Designing a nanobody against a PTS sugar transporter subunit IIA

The target is subunit IIA of a PTS sugar transporter from Enterococcaceae, or possibly one domain of it. Its binding site combines helical surfaces with neighboring loops. All structures and binding effects described here are computed, not measured, and may be mistaken.

Target sequence: MRQPILILTHGGWGEHLLASIKMIVGAVEEVYEVPLAPEDNLNDYIERVDQRIKALTWSDQLLILTDIKGGTTSNVALRLSREYQILAISGLNTALLLEAIMKQTAPFTESTGQELLAASQANNVILEIPKIN

Starting nanobody: EVQLVESGGGLVQPGGSLRLSCAASGYTFSTYTNGWYRQAPGKGREFVAAIFPKGFIYYADSVKGRFTISRDNSKNTVYLQMNSLRAEDTAVYYCAALNFAPGGTDYWGQGTQVTVSS

The two are predicted to dock like this:
Amino acid sequence: MRQPILILTHGGWGEHLLASIKMIVGAVEEVYEVPLAPEDNLNDYIERVDQRIKALTWSDQLLILTDIKGGTTSNVALRLSREYQILAISGLNTALLLEAIMKQTAPFTESTGQELLAASQANNVILEIPKIN
Amino acid sequence: EVQLVESGGGLVQPGGSLRLSCAASGYTFSTYTNGWYRQAPGKGREFVAAIFPKGFIYYADSVKGRFTISRDNSKNTVYLQMNSLRAEDTAVYYCAALNFAPGGTDYWGQGTQVTVSS
């Protein structure tokens, strides 16, 4: 029914982001986090992410949202993409997650990544107070 | 039984406007996210706009400023006002009643065709 979304973060802040989104949209389902803790070594973290993936059921690609490009979370998503069909996107923020939630009603396809990036980028703006007097 | 029936589609020239309606029956408005999705030939279903149960309104970036979603609870009807239409807006438009609660059931209309062409 709803396609799962997997979130990988340093320190586990994804749960607080999700709580904030629930204030906006109400209930949310099929969004999961595997946090990277300070004491984790790489192999243990890979195994925990792999175990979470094995517990999920999805169509087409599994969507993984990571906090930062080049970090351990993103590297693990890329490593596991050798074993699973994964769509991995870095730069987790409110707009990225909200757009992904709205897309859970259908499989995440090859075009989904660009659509999510566009939505995230459109919401990163310099806010301007009108100065016309 | 739950039914969603779209109407208001048609052929319109670029820059024109259309208003889509979605008459809903058989469910409780306050539980559902009311949304519009569209599907162009050979493409997947694309999110357009939504009103969440708590009243927040969210638009896909491609339609912001041109489309407006609204809801009339007395008529149990959801609307999509589409202005400044472009060729890329050509699609079958579906209304939806989405339930994001665990185990929730989603409902979809049959779709209405919107064609933007000279």
């Amino acid at each position: 029914m709803r396609q799962p979304i997997l979130i990988l973060t340093h320190g586990g802040w994804g749960e607080h982001l999700l709580a904030s989104i629930k204030m906006i949209v109400g209930a949310v389902e099929e969004v999961y986090e595997v946090p990277l803790a300070p004491e984790d070594n790489l192999n243990d973290y890979i195994e925990r992410v792999d175990q979470r993936i094995k517990a999920l059921t999805w169509s087409d690609q599994l969507l993984i949202l990571t906090d930062i490009k080049g970090g351990t979370t993103s590297n693990v998503a890329l490593r596991l993409s050798r074993e699973y069909q994964i769509l991995a996107i870095s730069g987790l923020n409110t707009a990225l997650l909200l757009e992904a939630i709205m897309k859970q009603t259908a499989p995440f396809t090859e075009s989904t990544g660009q659509e999510l990036l566009a939505a995230s980028q459109a919401n990163n703006v310099i806010l301007e107070i009108p100065k016309i007097n | 039984e739950v039914q969603l029936v779209e109407s208001g589609g048609g052929l319109v020239q670029p820059g024109g406007s259309l208003r889509l309606s979605c008459a809903a029956s058989g469910y409780t408005f306050s539980t559902y996210t009311n949304g519009w999705y569209r599907q162009a030939p050979g493409k997947g279903r694309e999110f357009v706009a939504a009103i969440f149960p708590k009243g927040f309104i969210y638009y896909a970036d491609s339609v912001k400023g041109r489309f407006t979603i609204s809801r009339d609870n007395s008529k149990n009807t959801v609307y999509l006002q589409m202005n400044s239409l472009r060729a890329e807006d050509t699609a079958v438009y579906y209304c939806a009643a989405l339930n994001f609660a665990p185990g929730g059931t989603d409902y979809w209309g049959q779709g209405t065709q919107v064609t933007v062409s000279s």

Residues are numbered sequentially along each chain, without an antibody numbering scheme. At the start, the binder's CDR2 loop lies against a greasy helical patch formed by target Ile24, Val25, Leu98 and Met102. Its CDR3 reaches target Arg2, Glu29, Ile101, Met102 and Thr105, and framework residues also touch the last two. Every substitution is in the binder, and each variant is built on and compared with the running best, initially this design.

Tyr58Glu + Phe100Met ranks far worse. Binder Tyr58, in CDR2, rests on target Leu98 and Met102 and hydrogen-bonds to Glu99, while binder Phe100, in CDR3, covers target Arg2, Ile101 and Met102. The variant has no reliable pose, so its contacts are unknown. Glutamate may be repelled by target Glu99, but two rings are lost together and neither change can be singled out.

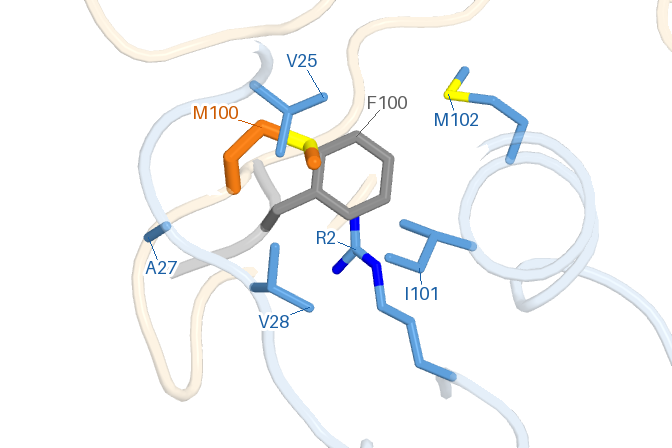
Phe100Met near target Arg2, Ile101 and Met102, with the old side chain in gray, the new one in orange and target residues in blue. Each close-up shows one of several predicted models, with close polar atoms joined by dashes; the description keeps to bonds found in a majority of the models.

With Phe52Tyr + Gly104Phe, the modelled interaction gets much weaker. Binder Phe52, in CDR2, sits against target Val25 and Met102, whereas Gly104, in CDR3, has no lasting contact. No convincing complex emerges. A hydroxyl could be awkward in the greasy patch, or replacing glycine could distort CDR3.

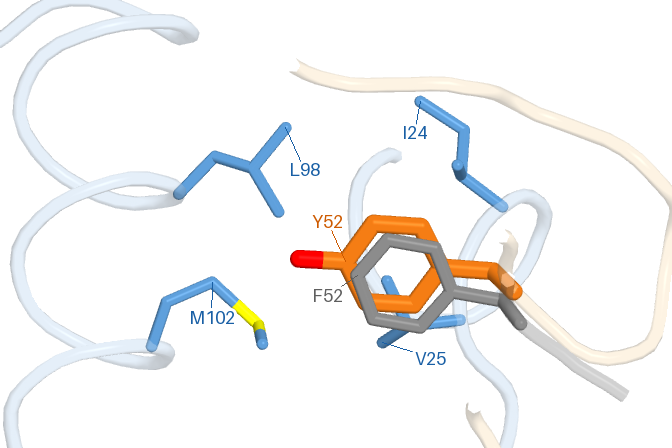
Phe52Tyr beside target Ile24, Val25, Leu98 and Met102.

Phe52Met alone is computed to be strongly unfavorable. Methionine is still hydrophobic, but it replaces the rigid ring against target Val25 and Met102 with a flexible chain, and the pose becomes uncertain. In this setting, hydrophobicity alone does not seem to suffice.

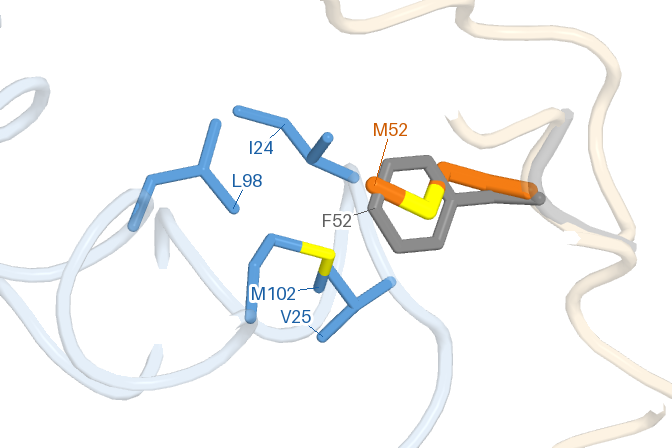
Phe52Met with target Ile24, Val25, Leu98 and Met102.

Asn99Gln, in CDR3, leaves the ranking essentially unchanged. Both residues hydrogen-bond to target Arg2 through the binder's backbone, which probably explains why a slightly longer amide matters so little. The starting design remains the running best.

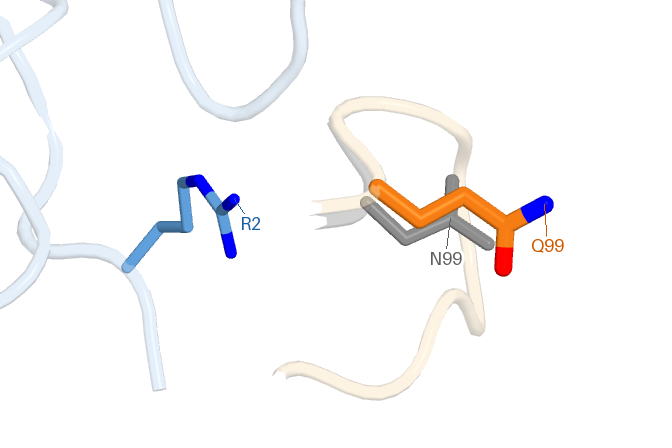
Asn99Gln next to target Arg2.

Phe52Thr ranks far below the running best and yields no dependable pose. Threonine is short and partly polar, so it plausibly covers target Val25 and Met102 less well than the ring does.

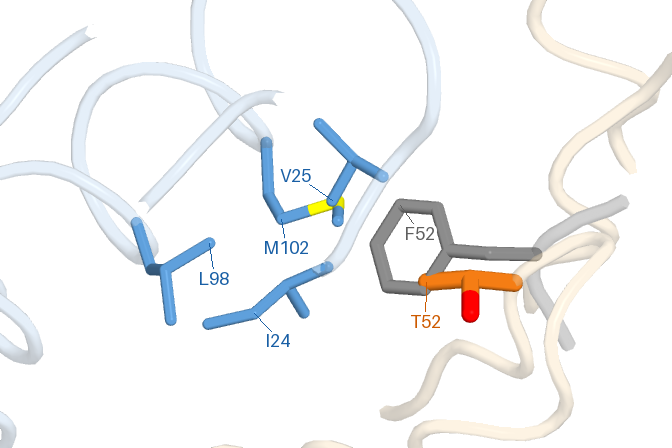
Phe52Thr facing target Ile24, Val25, Leu98 and Met102.

For Phe56Met + Tyr58Val, the predicted interaction is much weaker. Binder Phe56, in CDR2, originally leans on target Ile24. Valine at 58 lacks both tyrosine's reach and a group that could hydrogen-bond to target Glu99. With two changes and no settled pose, the cost cannot be divided between them.

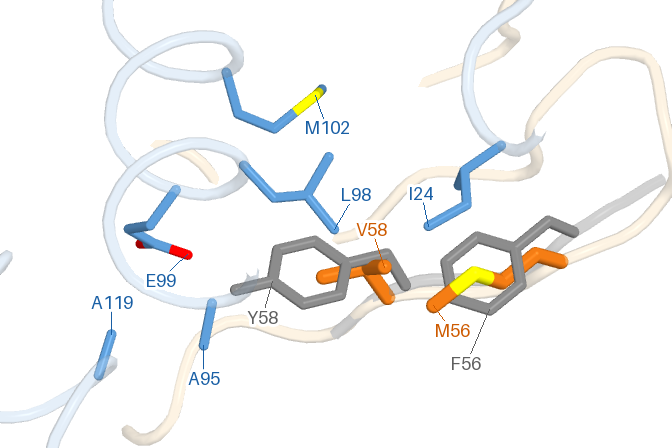
Phe56Met + Tyr58Val near target Ile24, Leu98, Glu99 and Met102.

Tyr58Phe + Leu98Gln also ranks far worse, without a trustworthy pose. Phenylalanine keeps the ring but drops the hydroxyl that can bond to target Glu99. Meanwhile binder Leu98, a CDR3 residue resting on target Thr105, becomes polar. Either change could be responsible.

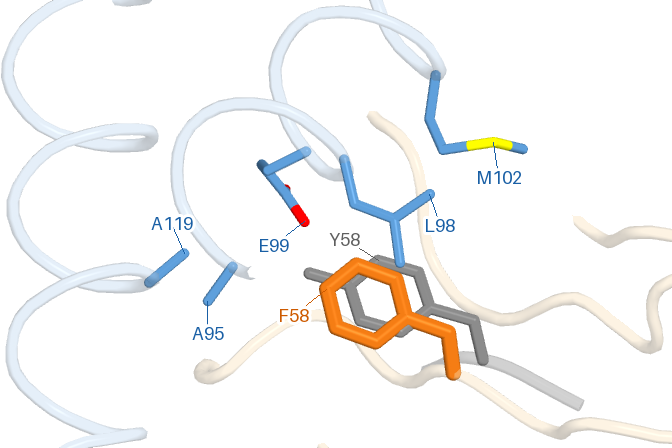
Tyr58Phe near target Ala95, Leu98, Glu99 and Met102.

Tyr58Trp strengthens the modelled interaction and becomes the running best. Tryptophan retains the contact with target Leu98 and the hydrogen bond to Glu99, and trades Met102 for Ala95 and Asn123. Its indole offers a broader surface while still carrying a hydrogen-bond donor, a likely reason for the gain.

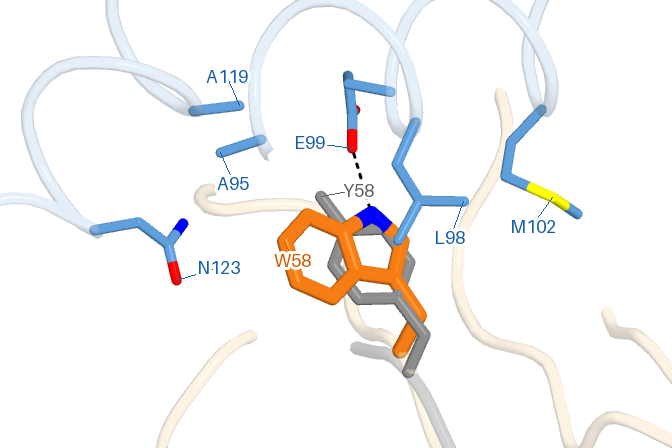
Tyr58Trp among target Ala95, Leu98, Glu99, Met102 and Asn123.

Trp58Asn + Phe100Gln is computed to be highly unfavorable. In the running best, binder Phe100 spans target Arg2, Val25, Ala27, Ile101 and Met102. Both rings become amides, and no firm pose is found. Asparagine can donate a hydrogen bond but is probably too small to stand in for the indole, although the pair does not isolate that effect.

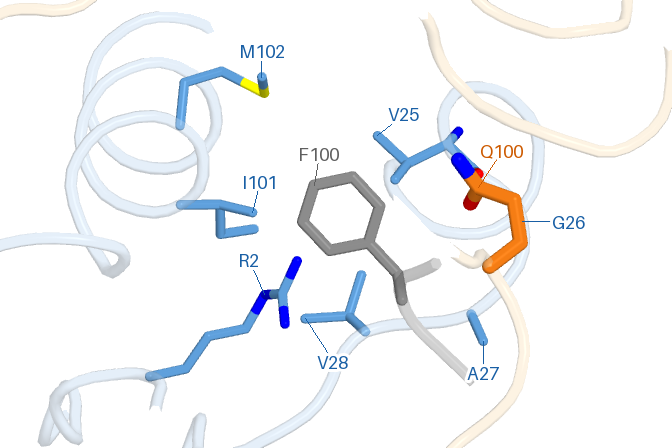
Phe100Gln laid onto the earlier design's pose, near target Arg2, Val25, Ala27, Ile101 and Met102.

Leu98Phe + Phe100Gly ranks about level with the running best and is not kept. Binder Leu98 now only grazes target Arg2 and Met102, and its replacement settles against Thr105. Glycine gives up Phe100's broad contact and just brushes target Ala27 and Glu29, while binder Phe56 gains contact with target Leu98. The gains may offset the loss, or the ring at 100 may matter less than its contacts suggest.

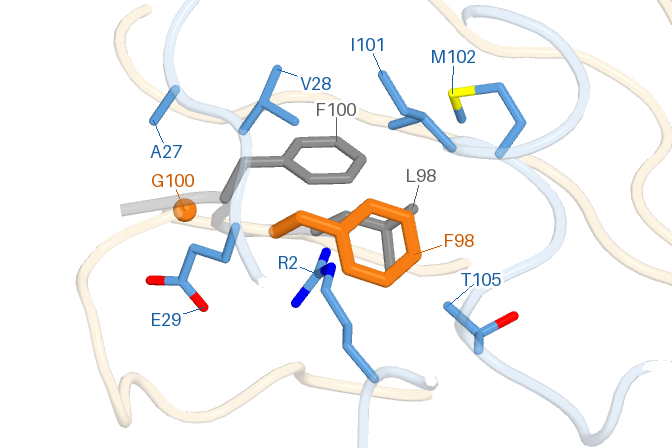
Leu98Phe + Phe100Gly with target Arg2, Ala27, Glu29, Met102 and Thr105.

Trp58Phe + Ala101Leu weakens the modelled interaction sharply, leaving the pose unresolved. Position 58 loses its donor for target Glu99. Binder Ala101, in CDR3, lightly touches target Ala27 and Glu29, where leucine might be crowded. Both poorly ranked variants with Phe58 lack that donor, but each carries a second substitution.

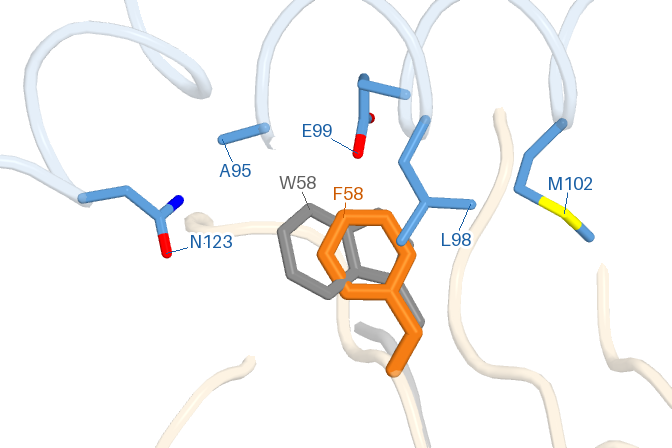
Trp58Phe beside target Ala95, Leu98, Glu99, Met102 and Asn123.

Phe52Arg ranks much worse, with no credible pose. In the running best, binder Phe52 contacts target Ile24, Val25, Leu98 and Met102. Burying a positive charge among these nonpolar side chains is likely to be costly.

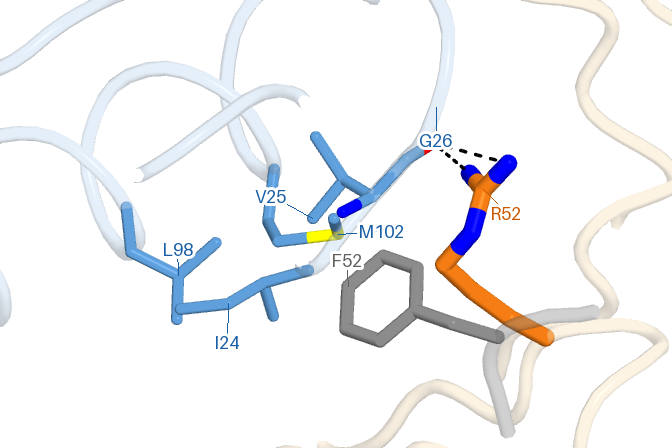
Phe52Arg facing target Ile24, Val25, Leu98 and Met102.

Leu98Asn is computed to be unfavorable. Asparagine keeps the faint contact with target Arg2 but loses the one with Met102, and binder Phe100 no longer rests on target Ala27. Despite its light contacts, the leucine may help position CDR3 in a way that a small polar residue cannot.

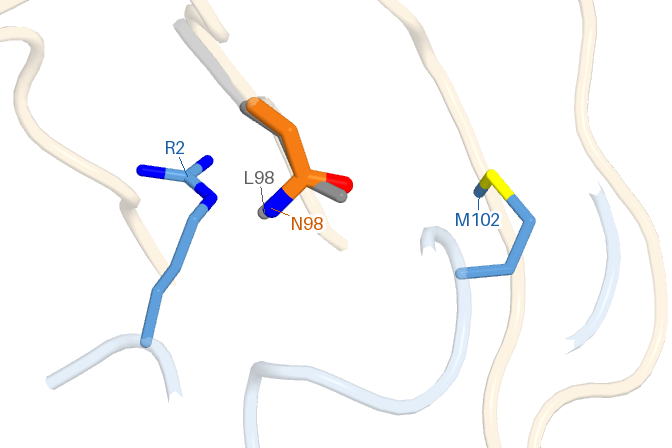
Leu98Asn near target Arg2 and Met102.

With Leu98Ala + Asp106Gln, the ranking drops a long way and no clear pose remains. Binder Asp106, in CDR3, forms a salt bridge with target Arg2, which neutral glutamine cannot reproduce. That loss is a plausible cause, but so is shortening binder Leu98.

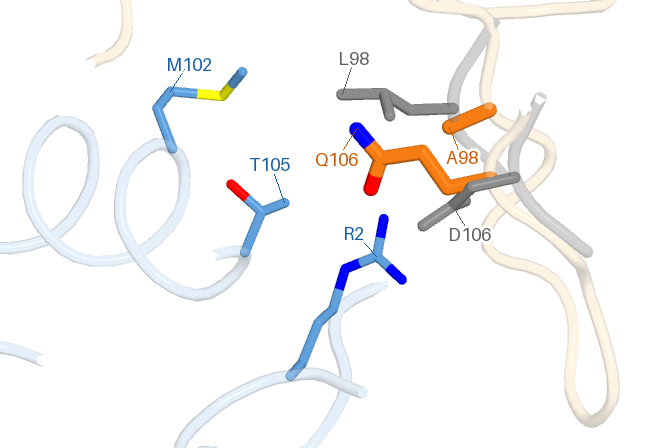
Leu98Ala + Asp106Gln laid onto the earlier design's pose, near target Arg2, Met102 and Thr105.

Phe100Val ranks better and is carried forward. Valine makes no persistent target contact, giving up all of the ring's packing. However, binder Asn99 gains hydrogen bonds to target Arg2 and the backbone of Ala27. The smaller residue may let the loop settle differently, so the benefit appears to come through a neighbor.

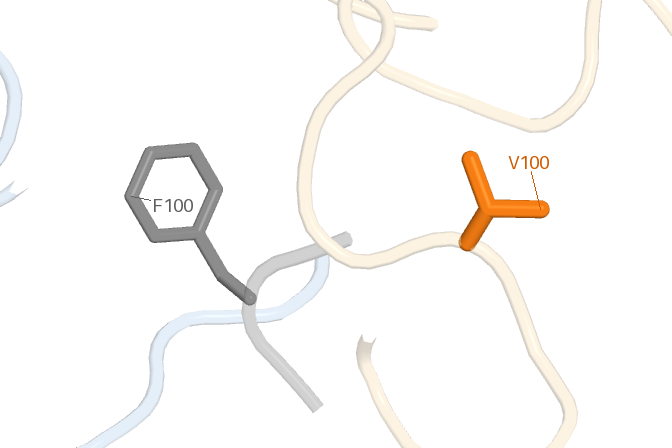
Phe100Val, with the old binder laid onto the new pose and no target residue close enough to be drawn.

The modelled interaction gets stronger with Tyr59Lys + Asn99Met, and both substitutions join the running best. Binder Tyr59, in CDR2, skims target Glu99, and lysine has no consistent contact. Methionine exchanges Asn99's hydrogen bonds for packing along target Arg2, Ala27, Val28 and Glu29. Binder Pro53 also gains contact with target Val25, and binder Leu98 now rests on target Met102. The new packing suggests that methionine drives the gain, but neither substitution is tested alone.

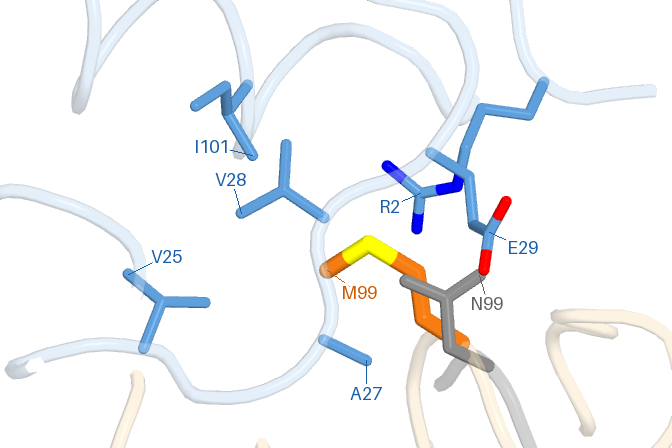
Asn99Met alongside target Arg2, Ala27, Val28 and Glu29.

Phe52Met + Phe56Val is computed to be favorable and becomes the running best. Binder Met52 keeps contact with target Ile24, Val25 and Met102 but loses Leu98, and binder Val56 still lies against target Ile24. These contacts do not explain the improvement. Since Phe52Met alone ranks far worse in the starting design, its effect seems to depend on Val56, on the substitutions adopted since, or on both.

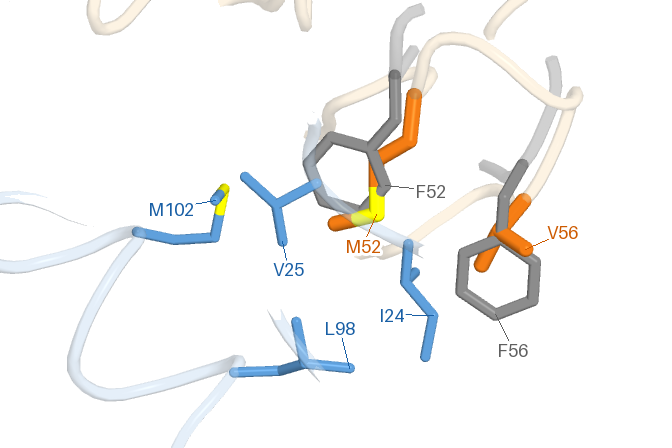
Phe52Met + Phe56Val against target Ile24, Val25, Leu98 and Met102.

The best design overall carries Phe52Met + Phe56Val + Tyr58Trp + Tyr59Lys + Asn99Met + Phe100Val. It ranks far better than the start, and its interface is predicted with confidence.

Final nanobody: EVQLVESGGGLVQPGGSLRLSCAASGYTFSTYTNGWYRQAPGKGREFVAAIMPKGVIWKADSVKGRFTISRDNSKNTVYLQMNSLRAEDTAVYYCAALMVAPGGTDYWGQGTQVTVSS

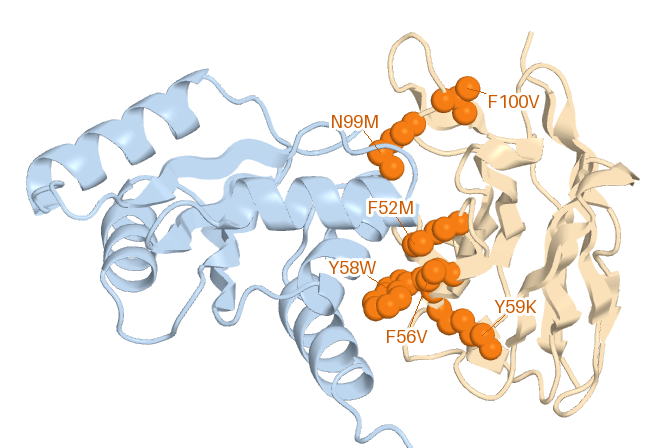
The whole final complex, with the target in pale blue, the binder in pale orange and side chains that differ from the start as orange spheres.

Against this target, the predictions favor nonpolar cover for Ile24, Val25 and Met102, supplied by binder positions 52, 53 and 56, along with Phe47 and Leu98. Position 52 takes phenylalanine or, in the final setting, methionine, while threonine and arginine fare badly. At binder position 58 they favor a large aromatic that can donate a hydrogen bond to target Glu99. Tryptophan ranks best there, though every alternative lacking one of those features is tested only in a pair.

In CDR3, the predictions favor a hydrophobic residue at 98, methionine at 99 along the target's Ala27 to Glu29 loop, and valine over phenylalanine at 100. The best model also has a salt bridge from binder Asp106 to target Arg2, hydrogen bonds from binder Thr33 and Tyr37 to the backbones of target Val25 and Met102 respectively, and binder Tyr37 and Trp108 against target Thr105. These are sensible to preserve, although none is tested alone. The changes to avoid are polar or charged residues at binder 52, a small polar residue at 98 and, more tentatively, losing the ring or donor at 58 or the negative charge at 106.